User: The site on this target, 11730_t:CDS:1 from Gigasporaceae, poses a mixed chemical problem: hydrophobic side chains on a largely helical surface, surrounded by acids and bases. How does an antibody Fv accommodate both?

The target: MRRPLDPVWEHFATTALKSPGHFSAVCKYCNTQFSHGRPNELEVHLAKECEGESIDDEIRSKYFEIAVQRQLSKEKTSSKN

The starting Fv: VH: QVQLVQSGAEVKKPGSSVKVSCKASGGTLSLSVISWVRQAPGQGLEWMGWIFTSSGSTNYAQKFQGRVIITADESSNTAYMELNSLKSEDTAVYYCAKQYRDYGGKKNKLYTLALGIWGQGTMVTVSS VL: DIVLTQTPLSLPVSLGDQASISCRSSQSLVDSSGIAELHWYLQKPGQSPKLLIYKTSNRFSGVPDRFSGSGSGTDFTLKISRVEAEDLGVYFCSQAFLAVRTTFGAGTKLELK

Modelled complex:
Amino acid sequence: MRRPLDPVWEHFATTALKSPGHFSAVCKYCNTQFSHGRPNELEVHLAKECEGESIDDEIRSKYFEIAVQRQLSKEKTSSKN
Amino acid sequence: QVQLVQSGAEVKKPGSSVKVSCKASGGTLSLSVISWVRQAPGQGLEWMGWIFTSSGSTNYAQKFQGRVIITADESSNTAYMELNSLKSEDTAVYYCAKQYRDYGGKKNKLYTLALGIWGQGTMVTVSS
Amino acid sequence: DIVLTQTPLSLPVSLGDQASISCRSSQSLVDSSGIAELHWYLQKPGQSPKLLIYKTSNRFSGVPDRFSGSGSGTDFTLKISRVEAEDLGVYFCSQAFLAVRTTFGAGTKLELK
Repeated sequence: MRRPLDPVWEHFATTALKSPGHFSAVCKYCNTQFSHGRPNELEVHLAKECEGESIDDEIRSKYFEIAVQRQLSKEKTSSKN
Repeated sequence: QVQLVQSGAEVKKPGSSVKVSCKASGGTLSLSVISWVRQAPGQGLEWMGWIFTSSGSTNYAQKFQGRVIITADESSNTAYMELNSLKSEDTAVYYCAKQYRDYGGKKNKLYTLALGIWGQGTMVTVSS
Repeated sequence: DIVLTQTPLSLPVSLGDQASISCRSSQSLVDSSGIAELHWYLQKPGQSPKLLIYKTSNRFSGVPDRFSGSGSGTDFTLKISRVEAEDLGVYFCSQAFLAVRTTFGAGTKLELK
């Protein structure tokens, strides 16, 4: 049974792992491999780490903002103010 | 490259508000992060908050929550910082600064919140 | 909040000296990539701050190679191999770990003896 994928997965070539709903990933822009892909890890890769020349600024900016917003949500939940 | 030009110095009374502008020239503010940083006379640097210019999303330092409003207008290529309920301790030079992008197809990381371009600063004096 | 402690707060030098400035963080600044969002700025008298070093060790455009940054985890260092008059001013370290907040060290004033 397939799960809905986060939009970030469109930037990666994926292979299903033995565990259902788990995937390995290869970045389409720089070929960095992720033996066990996680959406937030893939988002950080596109935002801050990907050195592929074909990735454009709009994609980087989008995923930089997404990664930052995820981190802000975690800080609010963890710190309790 | 982009330059940030800020509005002129202001003298304000306690309890009033100030709105400082930060206009980009030689480039665009789109797809950027703009931070506001202040410096009281003889003191260090104090981060106030940032804005993602294209989405309008903001994050403020806790000290300024409820008093600061940071906005961006892509059509005028200008960011703004408004500080309300001014006190004498708000006397400072206020800087806008743009996120640096290290883009060149090398093995460096590309996005950072290092502040690569700074405005000239705006002195705000709050006195009775 | 992440606290950055700079030492020394004042660093008197003669021109041509080597200078070394420390910045210590209250927690590790290394992200998943192994690189810390620890940056260095110089504020010359009467000027806006200017970026010198970003992400621990990367020189910003136009920064002379006599400036170098290093460090890991919680301990970071800015070195100037031969101080010139144009290097005088206040040096700030800064962190933007996980992009949540930015904080600055208190500054180190590099000044002539």

Model: Nothing here is measured; all structures and binding effects are a model's predictions. H: and L: mark the binder's heavy and light chains, numbered sequentially, and unprefixed residues are the target's. Each step is compared with the parent, the best design so far.

User: H:Phe52, in CDR-H2, rests against Phe64, Glu65 and Val68. Is the binder worse than the parent after H:F52I?

Model: Yes, it is predicted to bind worse. Isoleucine keeps Phe64 and Glu65 but misses Val68, and the pose shifts, with new hydrogen bonds forming elsewhere. A branched chain probably covers this patch less well than a flat ring.

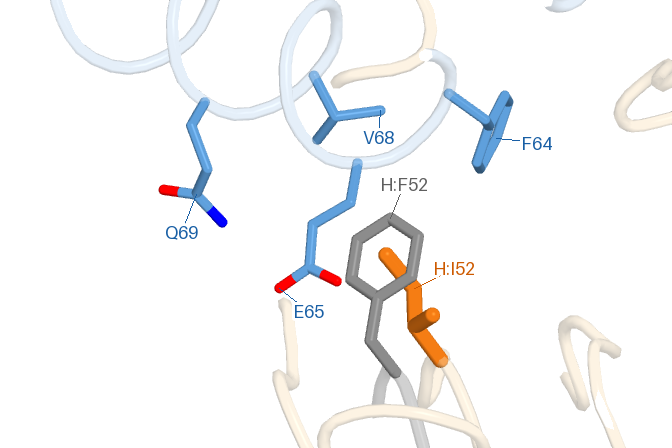
H:F52I beside Phe64, Glu65 and Val68, with the old side chain gray, the new one orange and target residues blue. These views use one predicted model apiece and draw its polar contacts as dashes; a bond that most other predictions lack is treated as absent in the text.

User: H:Asn59 touches Leu72, while H:Leu110 in CDR-H3 meets Arg60 and hydrogen-bonds to Lys48, backbone to backbone. Would H:F52V, H:N59T and H:L110D leave binding unaffected?

Model: No, predicted binding drops sharply, and no reliable pose emerges. Valine may repeat isoleucine's shortfall, but the swaps cannot be separated.

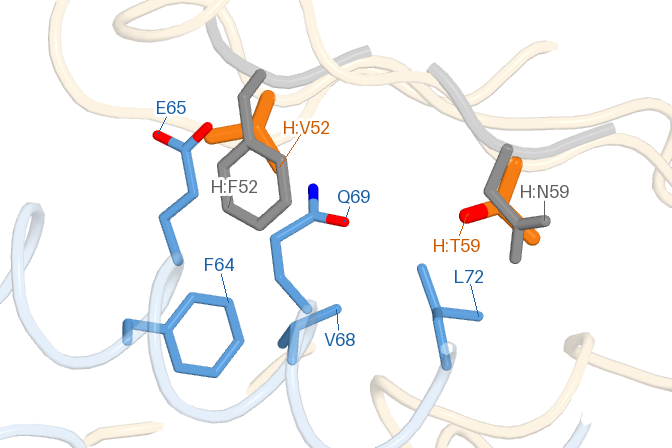
H:F52V and H:N59T, laid onto the parent's pose near Phe64, Val68 and Leu72.

User: H:Tyr111 lies against Phe64, and L:Asp31 forms a salt bridge with Lys48. True or false: H:F52N, H:Y111L and L:D31Y would cost binding.

Model: True, the predicted loss is large, and the binder's placement becomes uncertain. Removing aromatic rings from Phe64 and a charge partner from Lys48 could each contribute.

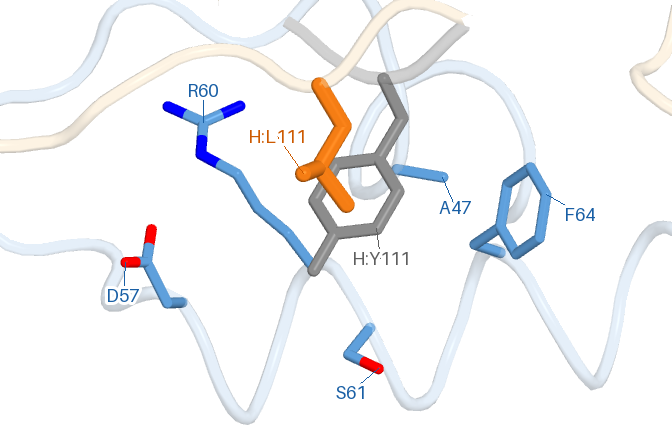
H:Y111L with Ala47, Arg60, Ser61 and Phe64.

User: H:Tyr103 leans on Arg60. Give me a call on H:Y103F: keep, cut or indifferent?

Model: Indifferent; computed binding is flat, so the parent stays. The ring now touches Asp57 instead, and the hydroxyl appears dispensable.

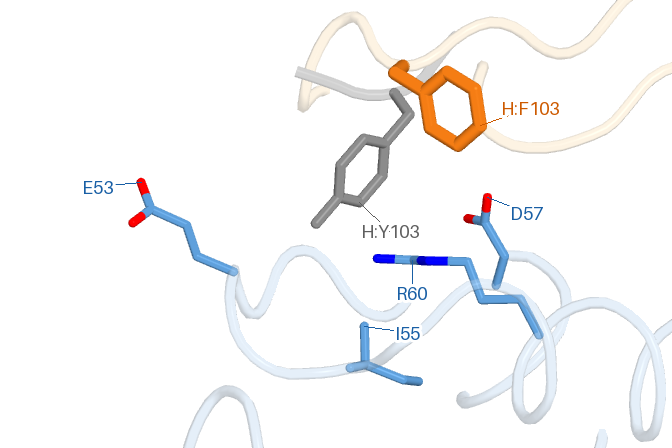
H:Y103F near Asp57 and Arg60.

User: H:Arg101 grazes Asp57 and Ser61, and H:Lys107 touches Glu51 with a backbone hydrogen bond. Does combining H:R101G, H:Y103F and H:K107H make a worse binder?

Model: Yes, the prediction is worse. Neither glycine nor histidine holds a steady contact, and phenylalanine only brushes Asp57. Since H:Y103F alone is neutral, I suspect the loss of positive charge near these acids.

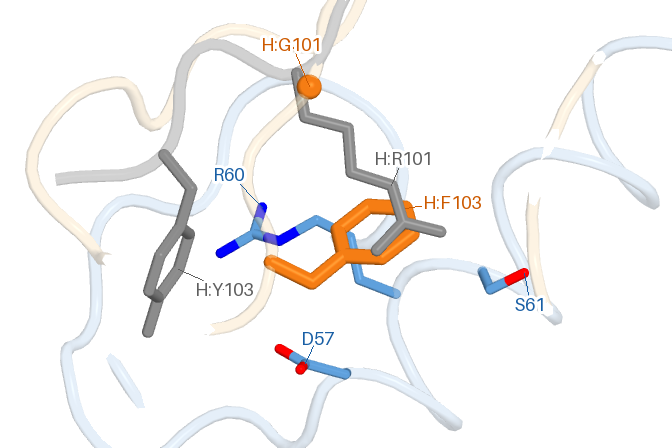
H:Y103F and H:R101G near Asp57, Arg60 and Ser61, with the parent laid onto the new pose.

User: H:Ser55 hydrogen-bonds to Glu65. Is it true that H:S55D would leave binding unchanged?

Model: No, modelled binding falls steeply, with no dependable pose. Aspartate likely replaces a hydrogen-bond donor with a charge that repels Glu65.

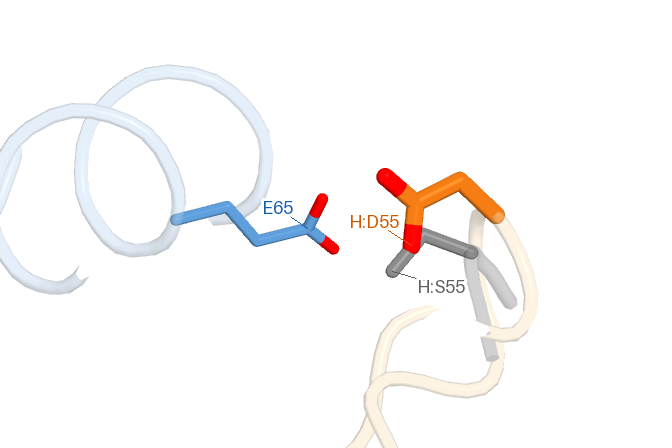
H:S55D beside Glu65.

User: At that same serine, true or false: H:S55H would sacrifice some binding.

Model: True, binding is predicted to weaken. Histidine still hydrogen-bonds to Glu65 and also presses against it, but L:Ala99 loses Val68. Together with aspartate, this suggests the position suits a small, neutral donor.

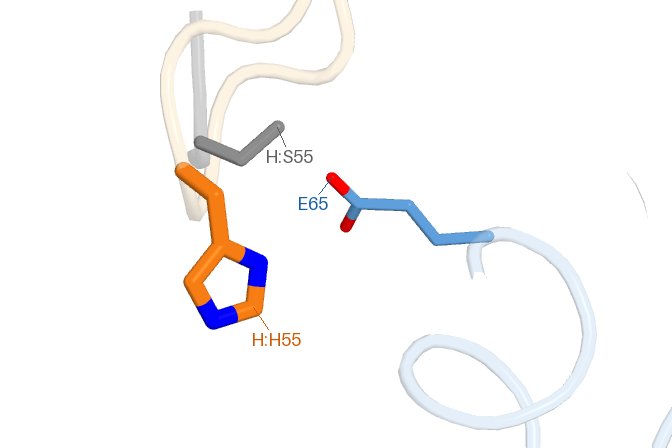
H:S55H beside Glu65.

User: H:Gly105 skims Glu51, H:Leu110 meets Lys48 and Arg60, and L:Ser33 has no regular partner. What's the call on H:G105S, H:L110T and L:S33G?

Model: Indifferent; predicted binding is about level, and the parent stands. Threonine touches Lys48 without the backbone hydrogen bond, while the other new residues make no lasting contact. Threonine seems tolerable, at least in this company.

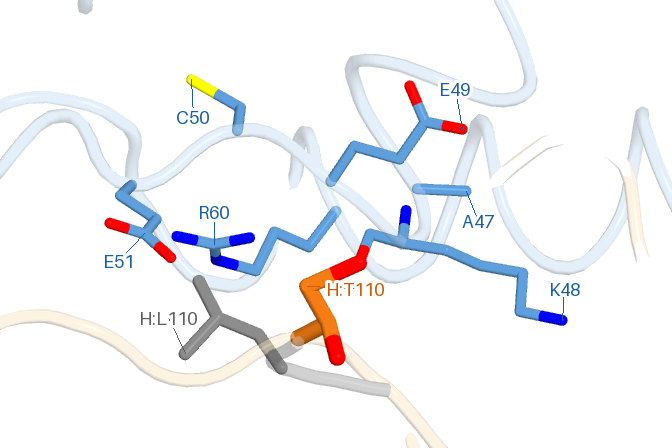
H:L110T near Lys48, Glu49 and Arg60.

User: H:Leu31 in CDR-H1 covers Asp57, Glu58 and Ser61, and L:Val100 in CDR-L3 touches Gln71, Leu72 and Glu75. Is the binder worse after H:L31Y, H:L110E and L:V100N?

Model: Yes, it is expected to bind worse. The pose moves: tyrosine gains a backbone hydrogen bond to Ser61 but leaves Asp57, glutamate hardly reaches Lys48, and asparagine retains only Leu72. L:Leu98 also loses Gln71. Poorer packing is a plausible cause, though no single swap can be blamed.

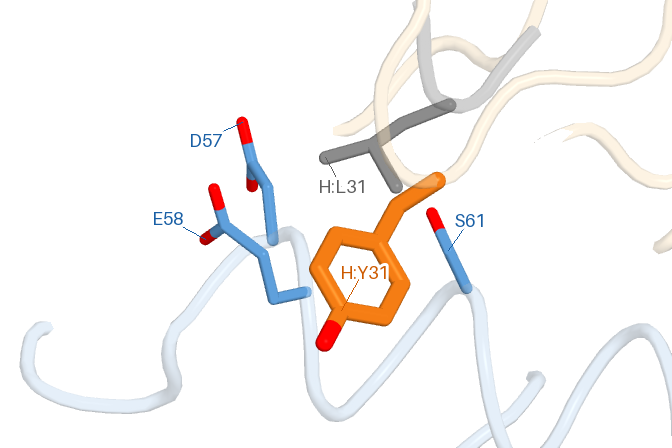
H:L31Y with Asp57, Glu58 and Ser61.

User: H:Tyr103 touches Arg60, H:Leu113 touches Phe64, and L:Ser32 has no stable contact. Would binding be unaffected by H:Y103E, H:L113W and L:S32R?

Model: No, predicted binding rises, and this becomes the parent. Tryptophan spans Phe64 and Val68, glutamate has no steady partner, and arginine grazes Asn40. H:Asn108 gains a hydrogen bond to Glu51's backbone, while H:Arg101 nears the like-charged Arg60. Broader hydrophobic coverage is an appealing explanation, but tryptophan is not tested alone.

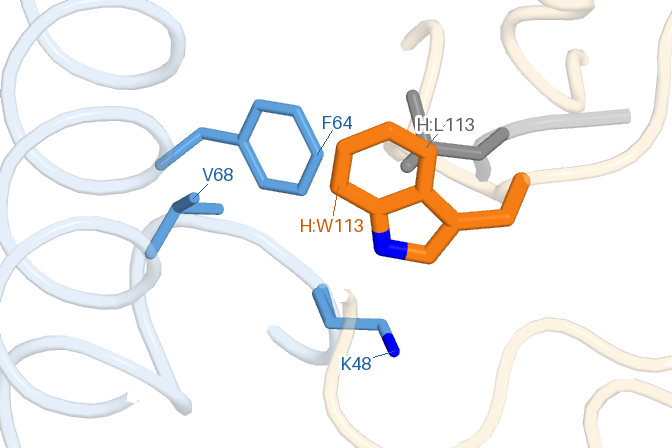
H:L113W with Phe64 and Val68.

User: H:Phe52 still covers Phe64, Glu65 and Val68, H:Arg101 now forms a salt bridge with Asp57, and L:Leu98 touches Gln71. True or false: H:F52G, H:R101N and L:L98F would cost binding.

Model: True, and heavily, in the prediction; no trustworthy pose remains. Losing the ring and the salt bridge could both matter, and the light-chain swap's share is unknown.

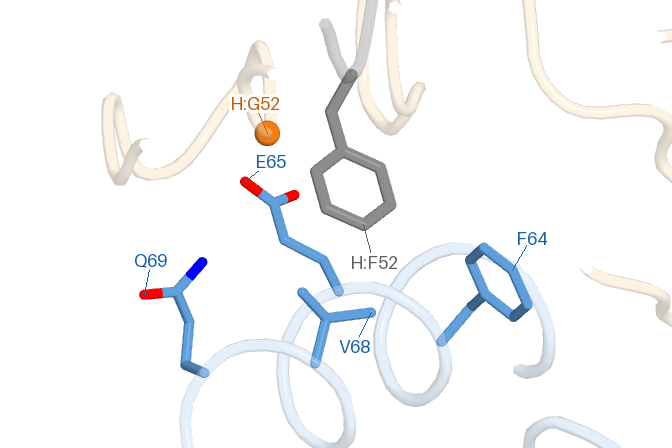
H:F52G facing Phe64, Glu65 and Val68.

User: In this parent, H:Tyr111 contacts Arg60, Ser61 and Phe64, and hydrogen-bonds to Ser61 and Ala47's backbone. L:Arg32 grazes Asn40. Keep, cut or indifferent on H:F52Y, H:Y111D and L:R32K?

Model: Cut; computed binding is far worse, and the pose is unresolved. Aspartate seems a poor substitute for a ring against Phe64, so this says little about H:F52Y by itself.

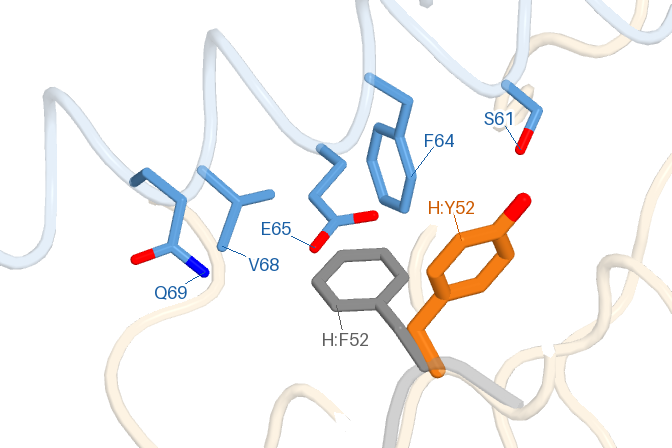
H:F52Y, laid onto the parent's pose near Phe64, Glu65 and Val68.

User: H:Gly105 now has no consistent target contact. Does H:G105R make a worse binder?

Model: No, it is predicted to bind better and becomes the parent. The arginine has no steady contact either, although L:Arg32 now rests on Glu41. The contacts don't clearly explain the gain; attraction to the acidic surface or a less flexible loop might.

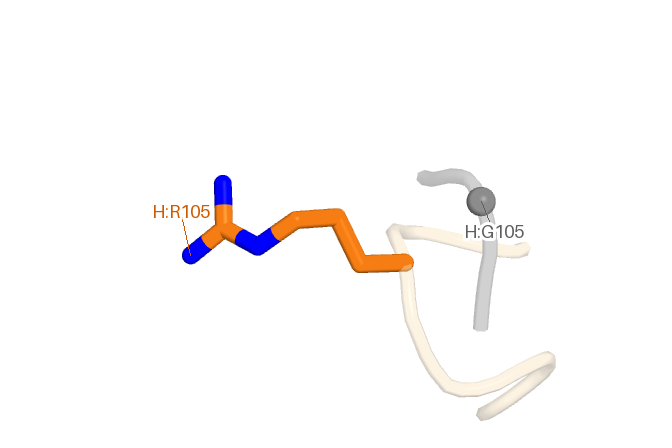
H:G105R, with no target residue close enough to draw.

User: H:Leu110 now lies against Lys48 and Glu49. Is it true that H:L110G would leave binding intact?

Model: No, predicted binding plunges. Glycine only brushes Ala47, Lys48 and Arg60, and H:Asn108 loses its hold on Glu51 and Arg60. Given the earlier threonine result, I infer that some side-chain bulk here supports both packing and loop shape.

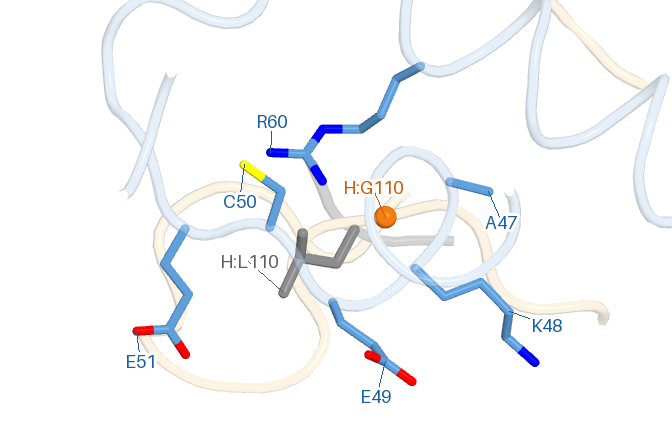
H:L110G near Ala47, Lys48, Glu49 and Arg60.

User: H:Asn108 touches Glu51 and makes backbone hydrogen bonds involving it and Arg60. H:Gln99 and L:Arg101 have no regular target contact. True or false: H:Q99N, H:N108A and L:R101P would cost binding.

Model: False; the model predicts a gain, and these swaps carry forward. Alanine still touches Glu51 without those hydrogen bonds, H:Lys106 joins it there, and L:Val100 loses Gln71 and Glu75. The new asparagine and proline make no steady contact. The loops may settle more favorably, but the contacts alone don't account for it.

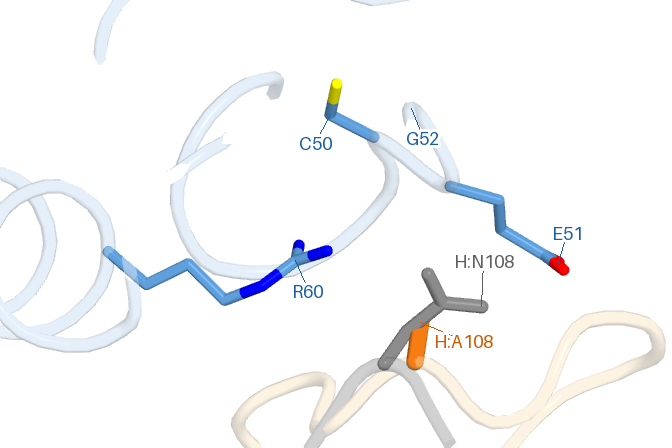
H:N108A near Glu51 and Arg60.

User: Which design is best overall?

Model: That last one, predicted to bind far better than the start, with a confidently modelled interface. It carries H:Q99N, H:Y103E, H:G105R, H:N108A, H:L113W, L:S32R and L:R101P.

Its sequences: VH: QVQLVQSGAEVKKPGSSVKVSCKASGGTLSLSVISWVRQAPGQGLEWMGWIFTSSGSTNYAQKFQGRVIITADESSNTAYMELNSLKSEDTAVYYCAKNYRDEGRKKAKLYTWALGIWGQGTMVTVSS VL: DIVLTQTPLSLPVSLGDQASISCRSSQSLVDRSGIAELHWYLQKPGQSPKLLIYKTSNRFSGVPDRFSGSGSGTDFTLKISRVEAEDLGVYFCSQAFLAVPTTFGAGTKLELK

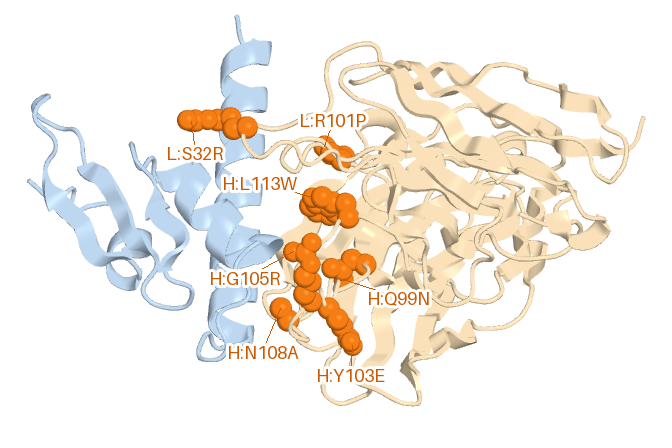
The whole final complex, with the target pale blue, the binder pale orange and side chains changed from the start as orange spheres.

User: So what does this target want from a binder?

Model: The predictions favor aromatic coverage of its hydrophobic patch. H:Phe52 and H:Trp113 cover Phe64 and Val68, H:Trp50 meets Val68 and Leu72, and H:Tyr111 touches Phe64 while hydrogen-bonding to Ala47 and Ser61. H:Leu31, L:Leu98 and L:Ala99 pack along the edges.

Around that patch, they favor a small, neutral donor at H:Ser55 for Glu65, and a substantial side chain at H:Leu110 against Lys48, Glu49 and Glu51. A basic CDR-H3 appears to suit the nearby acids: H:Arg101 pairs with Asp57, and H:Arg105 and H:Lys106 end up making backbone hydrogen bonds to Glu51. Lys48 finds an acidic partner in L:Glu37.

The single swaps argue against trading H:Phe52 for isoleucine, H:Ser55 for an acid or a bulky ring, or H:Leu110 for glycine. Replacing H:Tyr111 or H:Arg101 also looks unfavorable, though that evidence comes only from combined swaps.